# Substitutions in a nanobody modelled against a bacterial caspase family protein

The target is a bacterial caspase family protein.

Target sequence: MPKGFSLHIGLNSVDPQHYGGWDGKLGACEADAEDMELIAKSLHYNNVSTLLTAKATINNVINEIKKAATSLESGDIFFLSYSGHGGSVPDQDKDEDDGKDETWCLYDGQLPDDQLFSLWHLFREDVRIIVLSDSCHSGT

Starting nanobody, numbered sequentially rather than by antibody convention: EVQLQASGGGLVQAGGSLRLSCAASRSIDDFRVMGWYRQAPGKQRELVASIDTENDTYYPDSVKGRFAISRDNAENTVYLQMNSLKPEDTAVYYCNTLNYEIEHFWGQGTQVTVSS

Co-folded model of the target and the binder:
């Protein structure tokens, strides 16, 4: 039987100190993460973790992904869900085009897609990674 | 691309006042928030004031009641009025904006020095 780890991230706000004074309030993102948690439990995932708002820091998210990477083996499954704001940062590789890196707006900073993608290399070969991202741009 | 020009720093005695200005190269209505951070030597950069498009403001306790942020849409400029200055307010002050895509833009720093 394949093992499954899941991580569910939901933020109804962010830390204004890290976002120029913006608090990023949303109404339903914690509930979305809790719904995903229940789905993963109903599917009998072996480890189900949830990080809500103030707990959804860059370090906590990365540490949960690393924990899954060290525990899962070939044929196993990692299910990652995100509900919150999406943003962008400049691509740091010194070109002037629209090479912006999309981000998840975590509580204490943005997690760029490139950094998230680099974490997939920590998993053993043939681990299935399912990412469900439900990002909302600010301003709605 | 966004350019932010910060000015108004200087040397002032404790108890004095300064007004910082941040002029943007485009309409400041394009930004979700504009504000000011400061960084003293050996310290982390900290947010000291922000204002959004609805004129809602934020101040940490360390400056609340002494600092006031305002905006002038016609001049594309944000101001920081700093009153009752203390030596602890000595820092480089940076203008910052956050657009609706959650992208930060930074101005050049302006030095504020408060002598005792």
């Amino acid at each position: 039987m394949p093992k499954g780890f899941s991580l569910h991230i939901g933020l109804n706000s962010v830390d204004p100190q890290h976002y120029g004074g913006w608090d990023g309030k949303l109404g339903a993102c914690e509930a979305d993460a809790e719904d995903m948690e229940l789905i993963a439990k109903s599917l009998h995932y072996n480890n189900v973790s949830t990080l809500l708002t103030a707990k959804a820091t860059i370090n906590n998210v990365i540490n949960e992904i690393k924990k899954a990477a060290t525990s899962l083996e070939s044929g196993d499954i990692f299910f990652l869900s995100y509900s919150g704001h999406g943003g962008s940062v400049p691509d740091q590789d010194k070109d002037e085009d629209d090479g912006k890196d999309e981000t998840w707006c975590l509580y204490d900073g943005q997690l760029p897609d490139d950094q998230l993608f680099s974490l997939w290399h920590l998993f053993r070969e043939d681990v299935r990674i399912i990412v469900l991202s439900d990002s909302c741009h600010s301003g709605t | 691309e966004v350019q932010l020009q910060a000015s108004g720093g200087g040397l002032v005695q404790a108890g004095g006042s300064l007004r910082l200005s941040c002029a943007a190269s485009r309409s400041i209505d394009d930004f979700r928030v504009m504000g000011w951070y400061r960084q003293a030597p050996g310290k982390q950069r900290e947010l000291v004031a922000s204002i959004d498009t609805e004129n809602d403001t934020y101040y940490p306790d360390s400056v609340k009641g002494r600092f006031a942020i305002s905006r002038d849409n016609a001049e594309n400029t944000v101001y920081l009025q700093m009153n009752s200055l203390k030596p602890e307010d000595t820092a480089v002050y940076y203008c910052n904006t956050l657009n609706y895509e959650i992208e930060h833009f930074w101005g050049q720093g302006t030095q504020v020095t408060v002598s005792s």

All complexes described here are models, and all binding outcomes are predicted from them rather than measured.

## 1. Arg32→Tyr + Val33→Gly

In this model, Arg32→Tyr + Val33→Gly appears to leave the binder far worse at binding the target. Both original CDR1 residues rest against target Trp22, with Arg32 also hydrogen-bonding to target Ser138 and Val33 meeting target Gly20. The mutant cannot be placed reliably, and the starting design remains the incumbent.

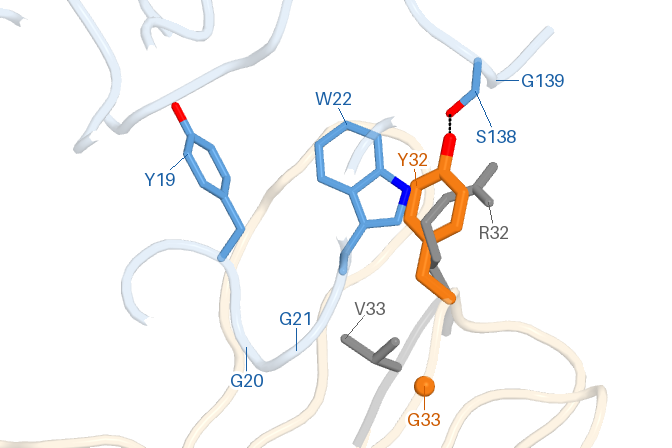
Arg32→Tyr + Val33→Gly near target Gly20, Trp22 and Ser138, with old side chains gray, new ones orange and target residues blue. Only one of the repeated predictions is pictured each time, with dashes for its possible hydrogen bonds; the text follows the consensus of the predictions, so the two can differ.

## 2. Ser50→Gly + Leu98→Pro

The Ser50→Gly + Leu98→Pro form is predicted to grip the target far less tightly. Ser50 in CDR2 only grazes target Gly20 and Gly21, whereas Leu98 in CDR3 lies against target Tyr19 and Trp22. No dependable complex emerges. Proline may distort the backbone and sacrifice aromatic packing, but its effect is not isolated.

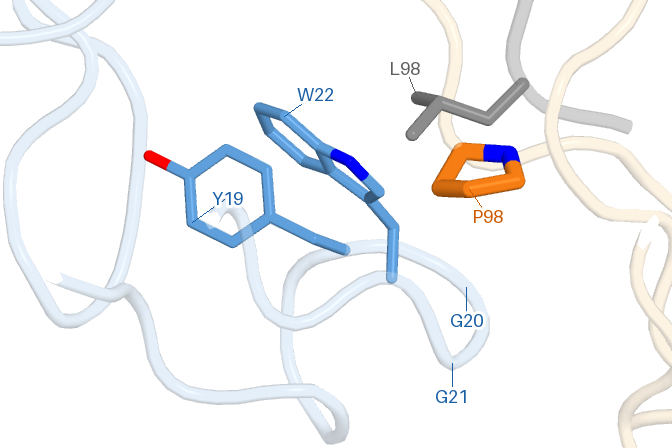
Leu98→Pro, laid onto the earlier design's pose, beside target Tyr19 and Trp22.

## 3. Leu98→Phe

For Leu98→Phe, predicted affinity falls steeply relative to the incumbent. The binding geometry again becomes uncertain. Phenylalanine is hydrophobic too, so the space beside target Tyr19 and Trp22 probably selects for shape, accepting a branched aliphatic side chain more readily than a rigid ring.

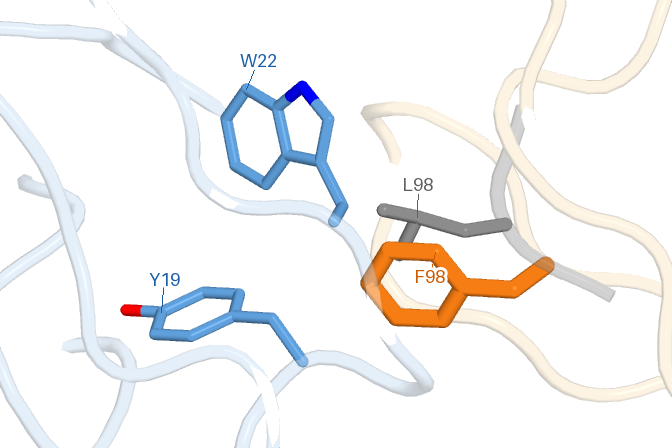
Leu98→Phe beside target Tyr19 and Trp22.

## 4. Val33→Thr

Swap in Val33→Thr and the modelled binder ends up stronger, becoming the new incumbent. Valine's nonpolar contact with target Gly20 and Trp22 gives way to a hydrogen bond with the Gly20 backbone, and binder Tyr58 now meets target Pro16. Threonine keeps valine's shape while adding a hydroxyl, which plausibly suits the exposed backbone of this glycine-rich loop.

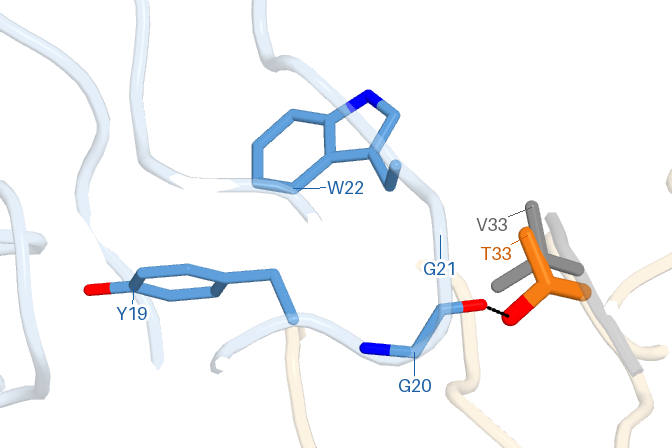
Val33→Thr beside target Gly20 and Trp22.

## 5. Glu101→Asp

In this model, Glu101→Asp seems to leave binding no better or worse, and it is not kept. Either CDR3 residue forms a main-chain hydrogen bond with the backbone of target Ser88, in a strand. Shortening the side chain would not be expected to disturb such a bond.

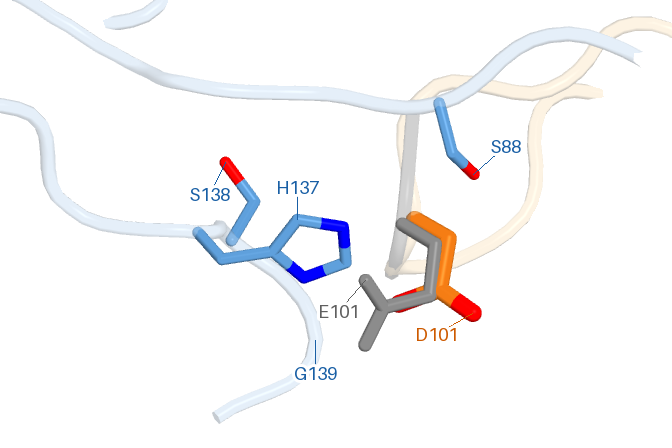
Glu101→Asp near target Ser88.

## 6. Ile102→Gln + His104→Val

The Ile102→Gln + His104→Val form is expected to hold the target less tightly. In CDR3, Ile102 nestles among target Tyr19, Trp22, Gly87, Cys105, Gln110 and Ser138. Glutamine retains packing only with Trp22 and Cys105, though it keeps the main-chain bond to Gln110 and adds a hydrogen bond to the target's Gly86 backbone.

Val104 loses the histidine's contact with target Tyr19 and its hydrogen bond to the target's His18 backbone. Either substitution could account for the decline.

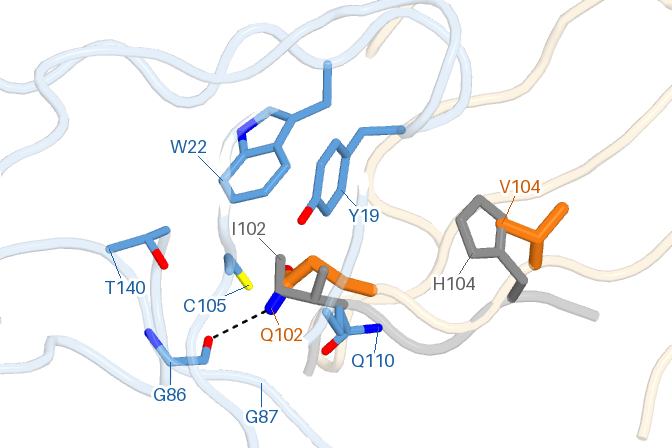
Ile102→Gln + His104→Val near target Tyr19, Trp22, Gly86 and Cys105.

## 7. Ile102→Phe

For Ile102→Phe, computed affinity drops sharply. The ring preserves most of isoleucine's contacts, but elsewhere binder Tyr37 loses its packing against target Gly20, binder Leu98 parts from target Trp22, and binder Glu101 loses its backbone bond to target Ser88. The larger side chain probably wedges the surrounding interface apart.

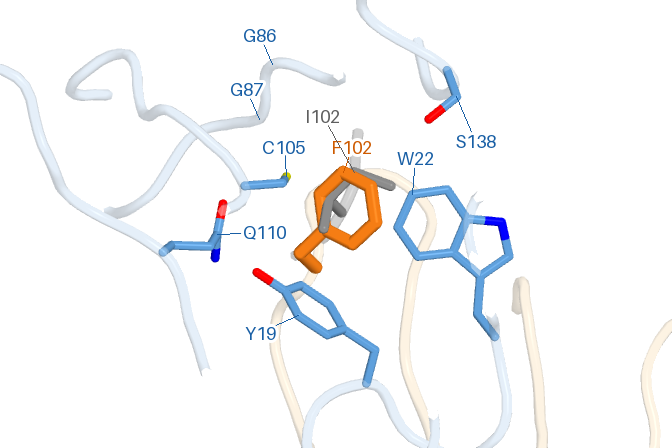
Ile102→Phe among target Tyr19, Trp22, Gly87, Cys105 and Gln110.

## 8. Thr33→Asn + Tyr58→Glu

With Thr33→Asn + Tyr58→Glu, the binder is predicted to perform much like the incumbent, which stays. Asn33 trades the hydrogen bond to target Gly20 for packing against target Trp22. In CDR2, Glu58 gives up tyrosine's contact with target Pro16 and merely brushes target Gly21. Neither lost contact seems indispensable, although opposing effects could cancel.

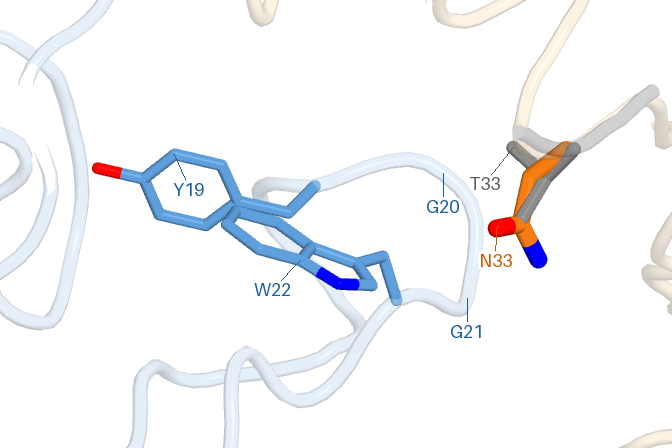
Thr33→Asn beside target Gly20 and Trp22.

## 9. Glu101→Asp + Ile102→Val

In this model, Glu101→Asp + Ile102→Val appears to improve binding, and the mutant becomes the incumbent. Asp101 keeps the backbone bond to target Ser88, while Val102 keeps all of isoleucine's target partners except Ser138. Since Glu101→Asp alone is neutral, valine is the likelier cause, by itself or with aspartate. The contacts show no gain, but a smaller β-branched residue may fit with less strain.

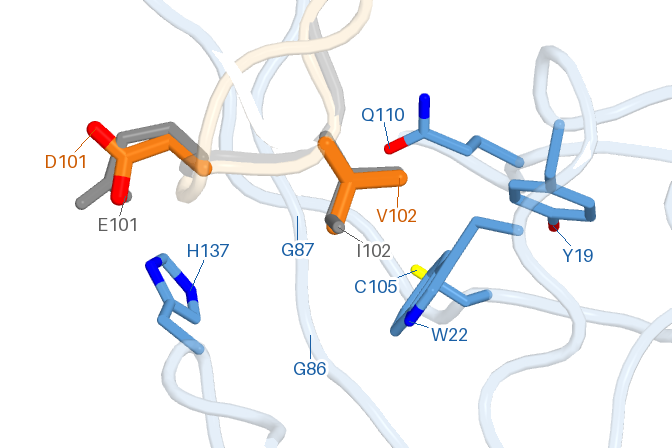
Glu101→Asp + Ile102→Val near target Tyr19, Trp22, Gly87 and Cys105.

## 10. Met34→Leu

The Met34→Leu form is predicted to grip the target about as tightly as the incumbent and is set aside. Neither side chain at this CDR1 position engages the target consistently. A hydrogen bond from binder Ser50 to the target's Gly20 backbone disappears without evident cost.

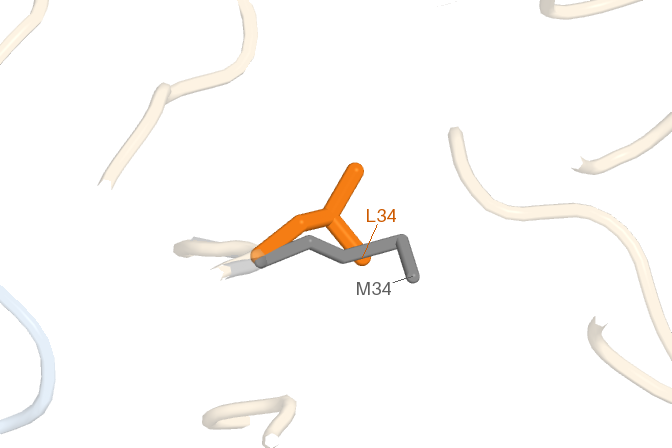
Met34→Leu, with no target residue close enough to be drawn.

## 11. Arg32→Pro + Ser50→Pro + Tyr58→Phe + Tyr100→Arg

For Arg32→Pro + Ser50→Pro + Tyr58→Phe + Tyr100→Arg, predicted affinity falls far below the incumbent's. The original binder residues at 32, 50 and 58 line the target's Pro16–Trp22 stretch, while Tyr100 in CDR3 only skims target His137. The mutant has no trustworthy placement. The prolines, which restrict the backbone and cannot donate hydrogen bonds, are plausible but unproven causes.

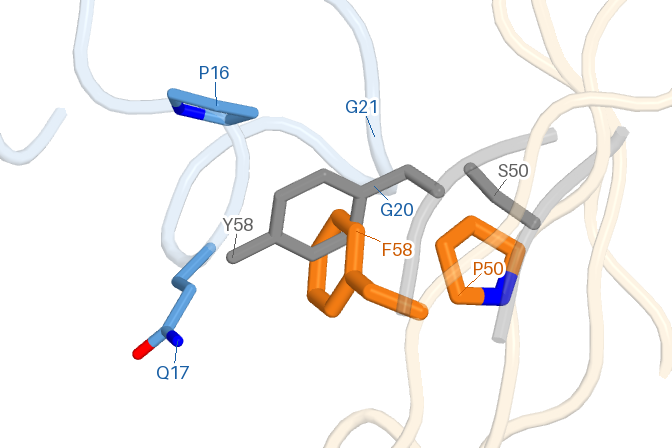
Ser50→Pro + Tyr58→Phe near target Pro16, Gln17, Gly20 and Gly21.

## 12. Arg32→Ile + Thr33→Val + Asp101→Phe + Glu103→Asp

Introduce Arg32→Ile + Thr33→Val + Asp101→Phe + Glu103→Asp and the binder ends up far weaker in the model. No reliable complex is available to inspect. Valine removes the hydroxyl that bonds to target Gly20, isoleucine replaces an arginine lying against target Trp22, and phenylalanine adds bulk beside target Ser88. Aspartate shortens the CDR3 side chain that forms a salt bridge with target Lys100. Their contributions cannot be separated.

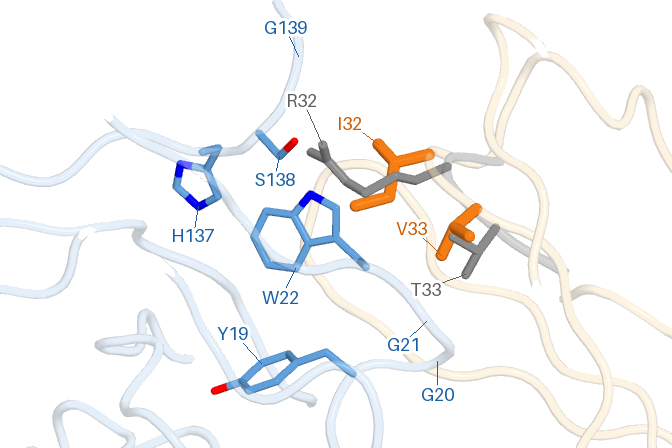
Arg32→Ile + Thr33→Val near target Gly20, Trp22 and Ser138.

## 13. Tyr58→Ser + Val102→Leu

In this model, Tyr58→Ser + Val102→Leu appears to make binding far worse. Ser58 abandons target Pro16 and Gly21. Leu102 keeps the main-chain bond to target Gln110 but packs only against target Trp22 and Gly87. Binder Thr33 also loses target Trp22, and binder Ser50 its bond to target Gly20. Because mutant 8 tolerates losing Tyr58, leucine's different branching is the stronger suspect, though it is not tested alone.

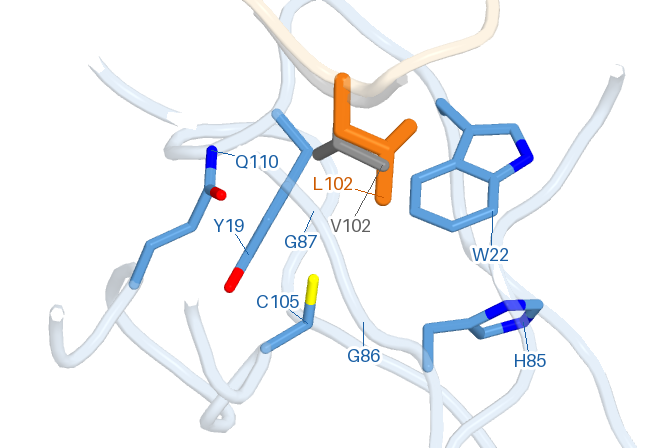
Val102→Leu among target Tyr19, Trp22, Gly87, Cys105 and Gln110.

## 14. Arg32→Asn + Asn96→Asp + Tyr100→Asn + Asp101→Glu

The Arg32→Asn + Asn96→Asp + Tyr100→Asn + Asp101→Glu form is expected to grip far less tightly. Its position on the target is unresolved. In the incumbent's CDR3, Asn96 and Tyr100 make only glancing contact with target Gly20 and His137, respectively, and glutamate at 101 is tolerated earlier. Suspicion falls on replacing Arg32 beside target Trp22, although a new charge at 96 or the loss of Tyr100 could also matter.

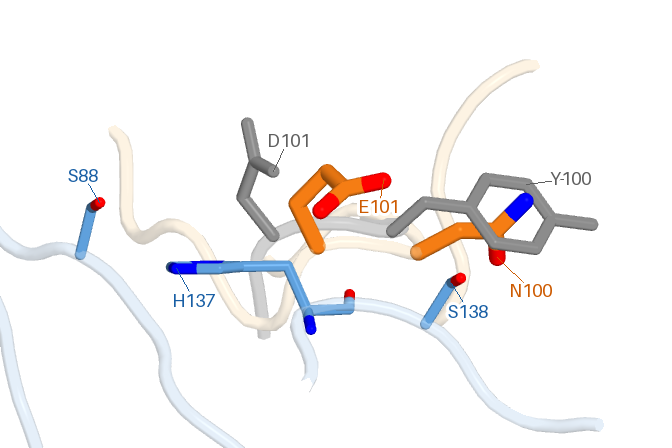
Tyr100→Asn + Asp101→Glu near target Ser88, His137 and Ser138.

## 15. Met34→Leu + Tyr58→Arg + Asn99→Asp + Glu103→Tyr

For Met34→Leu + Tyr58→Arg + Asn99→Asp + Glu103→Tyr, predicted affinity rises, and all four substitutions enter the incumbent. Arg58 maintains contact with target Pro16 and Gly21 while adding a hydrogen bond to the Gly21 backbone and a salt bridge with target Asp23. Tyr103 forfeits the salt bridge to target Lys100 but spreads across target Ser88, Val89, Pro90 and Lys100.

Binder Asp101 gains a further bond to target Ser88, while binder Ser50 loses its bond to target Gly20. Positions 34 and 99 stay clear of the target, so Arg58 and Tyr103 are the likeliest contributors, though neither is isolated.

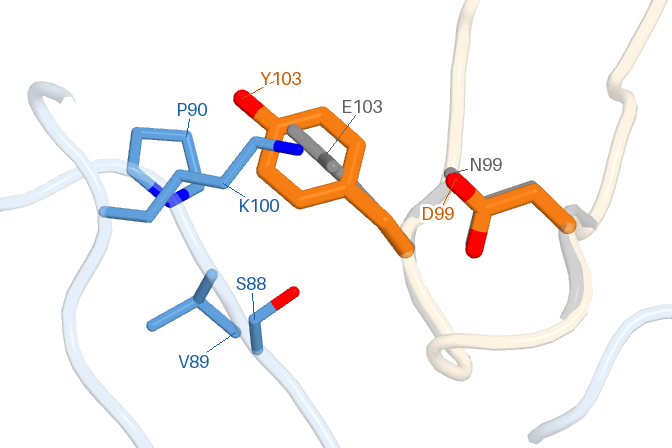
Asn99→Asp + Glu103→Tyr, with target Ser88, Val89, Pro90 and Lys100.

## 16. Val102→Asn

Swap in Val102→Asn and the predicted result is a weaker binder. Like glutamine earlier, asparagine hydrogen-bonds to the target's Gly86 backbone and keeps the main-chain bond to target Gln110, but its packing shrinks to target Trp22 and Cys105. Binder Asp101 also loses a bond to target Ser88. The new polar contact apparently fails to repay the lost hydrophobic fit.

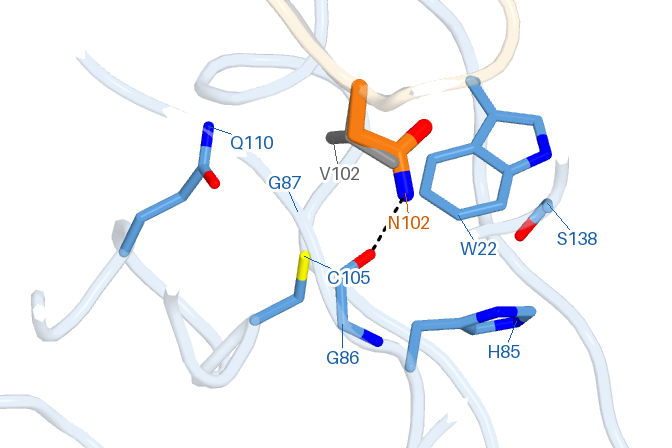
Val102→Asn near target Trp22, Gly86, Cys105 and Gln110.

## The resulting design and the target's preferences

The best design is mutant 15, carrying Val33→Thr + Met34→Leu + Tyr58→Arg + Asn99→Asp + Glu101→Asp + Ile102→Val + Glu103→Tyr. Its interface is modelled with confidence, and it is predicted to bind far better than the starting nanobody.

Final sequence: EVQLQASGGGLVQAGGSLRLSCAASRSIDDFRTLGWYRQAPGKQRELVASIDTENDTRYPDSVKGRFAISRDNAENTVYLQMNSLKPEDTAVYYCNTLDYDVYHFWGQGTQVTVSS

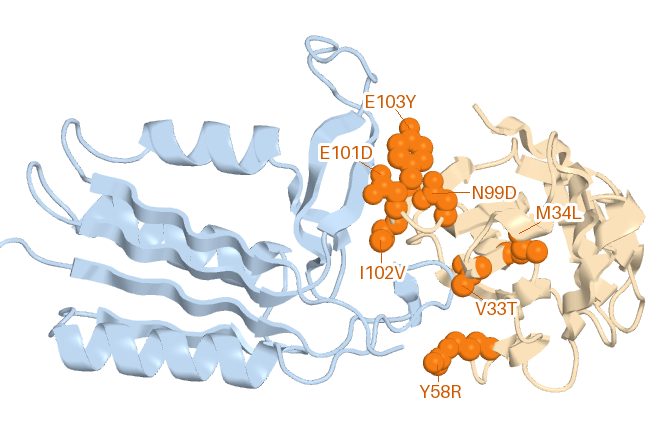
The final complex, with the target pale blue, the binder pale orange and side chains that differ from the start as orange spheres.

The predictions favor close aliphatic packing around the target's Tyr19 and Trp22, supplied by leucine at binder position 98 and a small β-branched residue, preferably valine, at 102. Binder Arg32 and His104 flank these rings, and every mutant replacing either fares worse, though always alongside other substitutions.

Along the target's Gln17–Asp23 stretch, the models favor hydrogen bonds to the backbone, from threonine at binder position 33 and the unchanged framework residues Tyr37 and Leu47. Arginine at 58 appears to complement target Asp23. On the target's strands, either acidic residue at binder position 101 supports backbone pairing with Ser88, and tyrosine at 103 covers the Val89–Pro90 surface.

The predictions argue against phenylalanine at binder positions 98 and 102 and against polar amides at 102. Less certainly, they also disfavor leucine at 102 and prolines within the binding loops.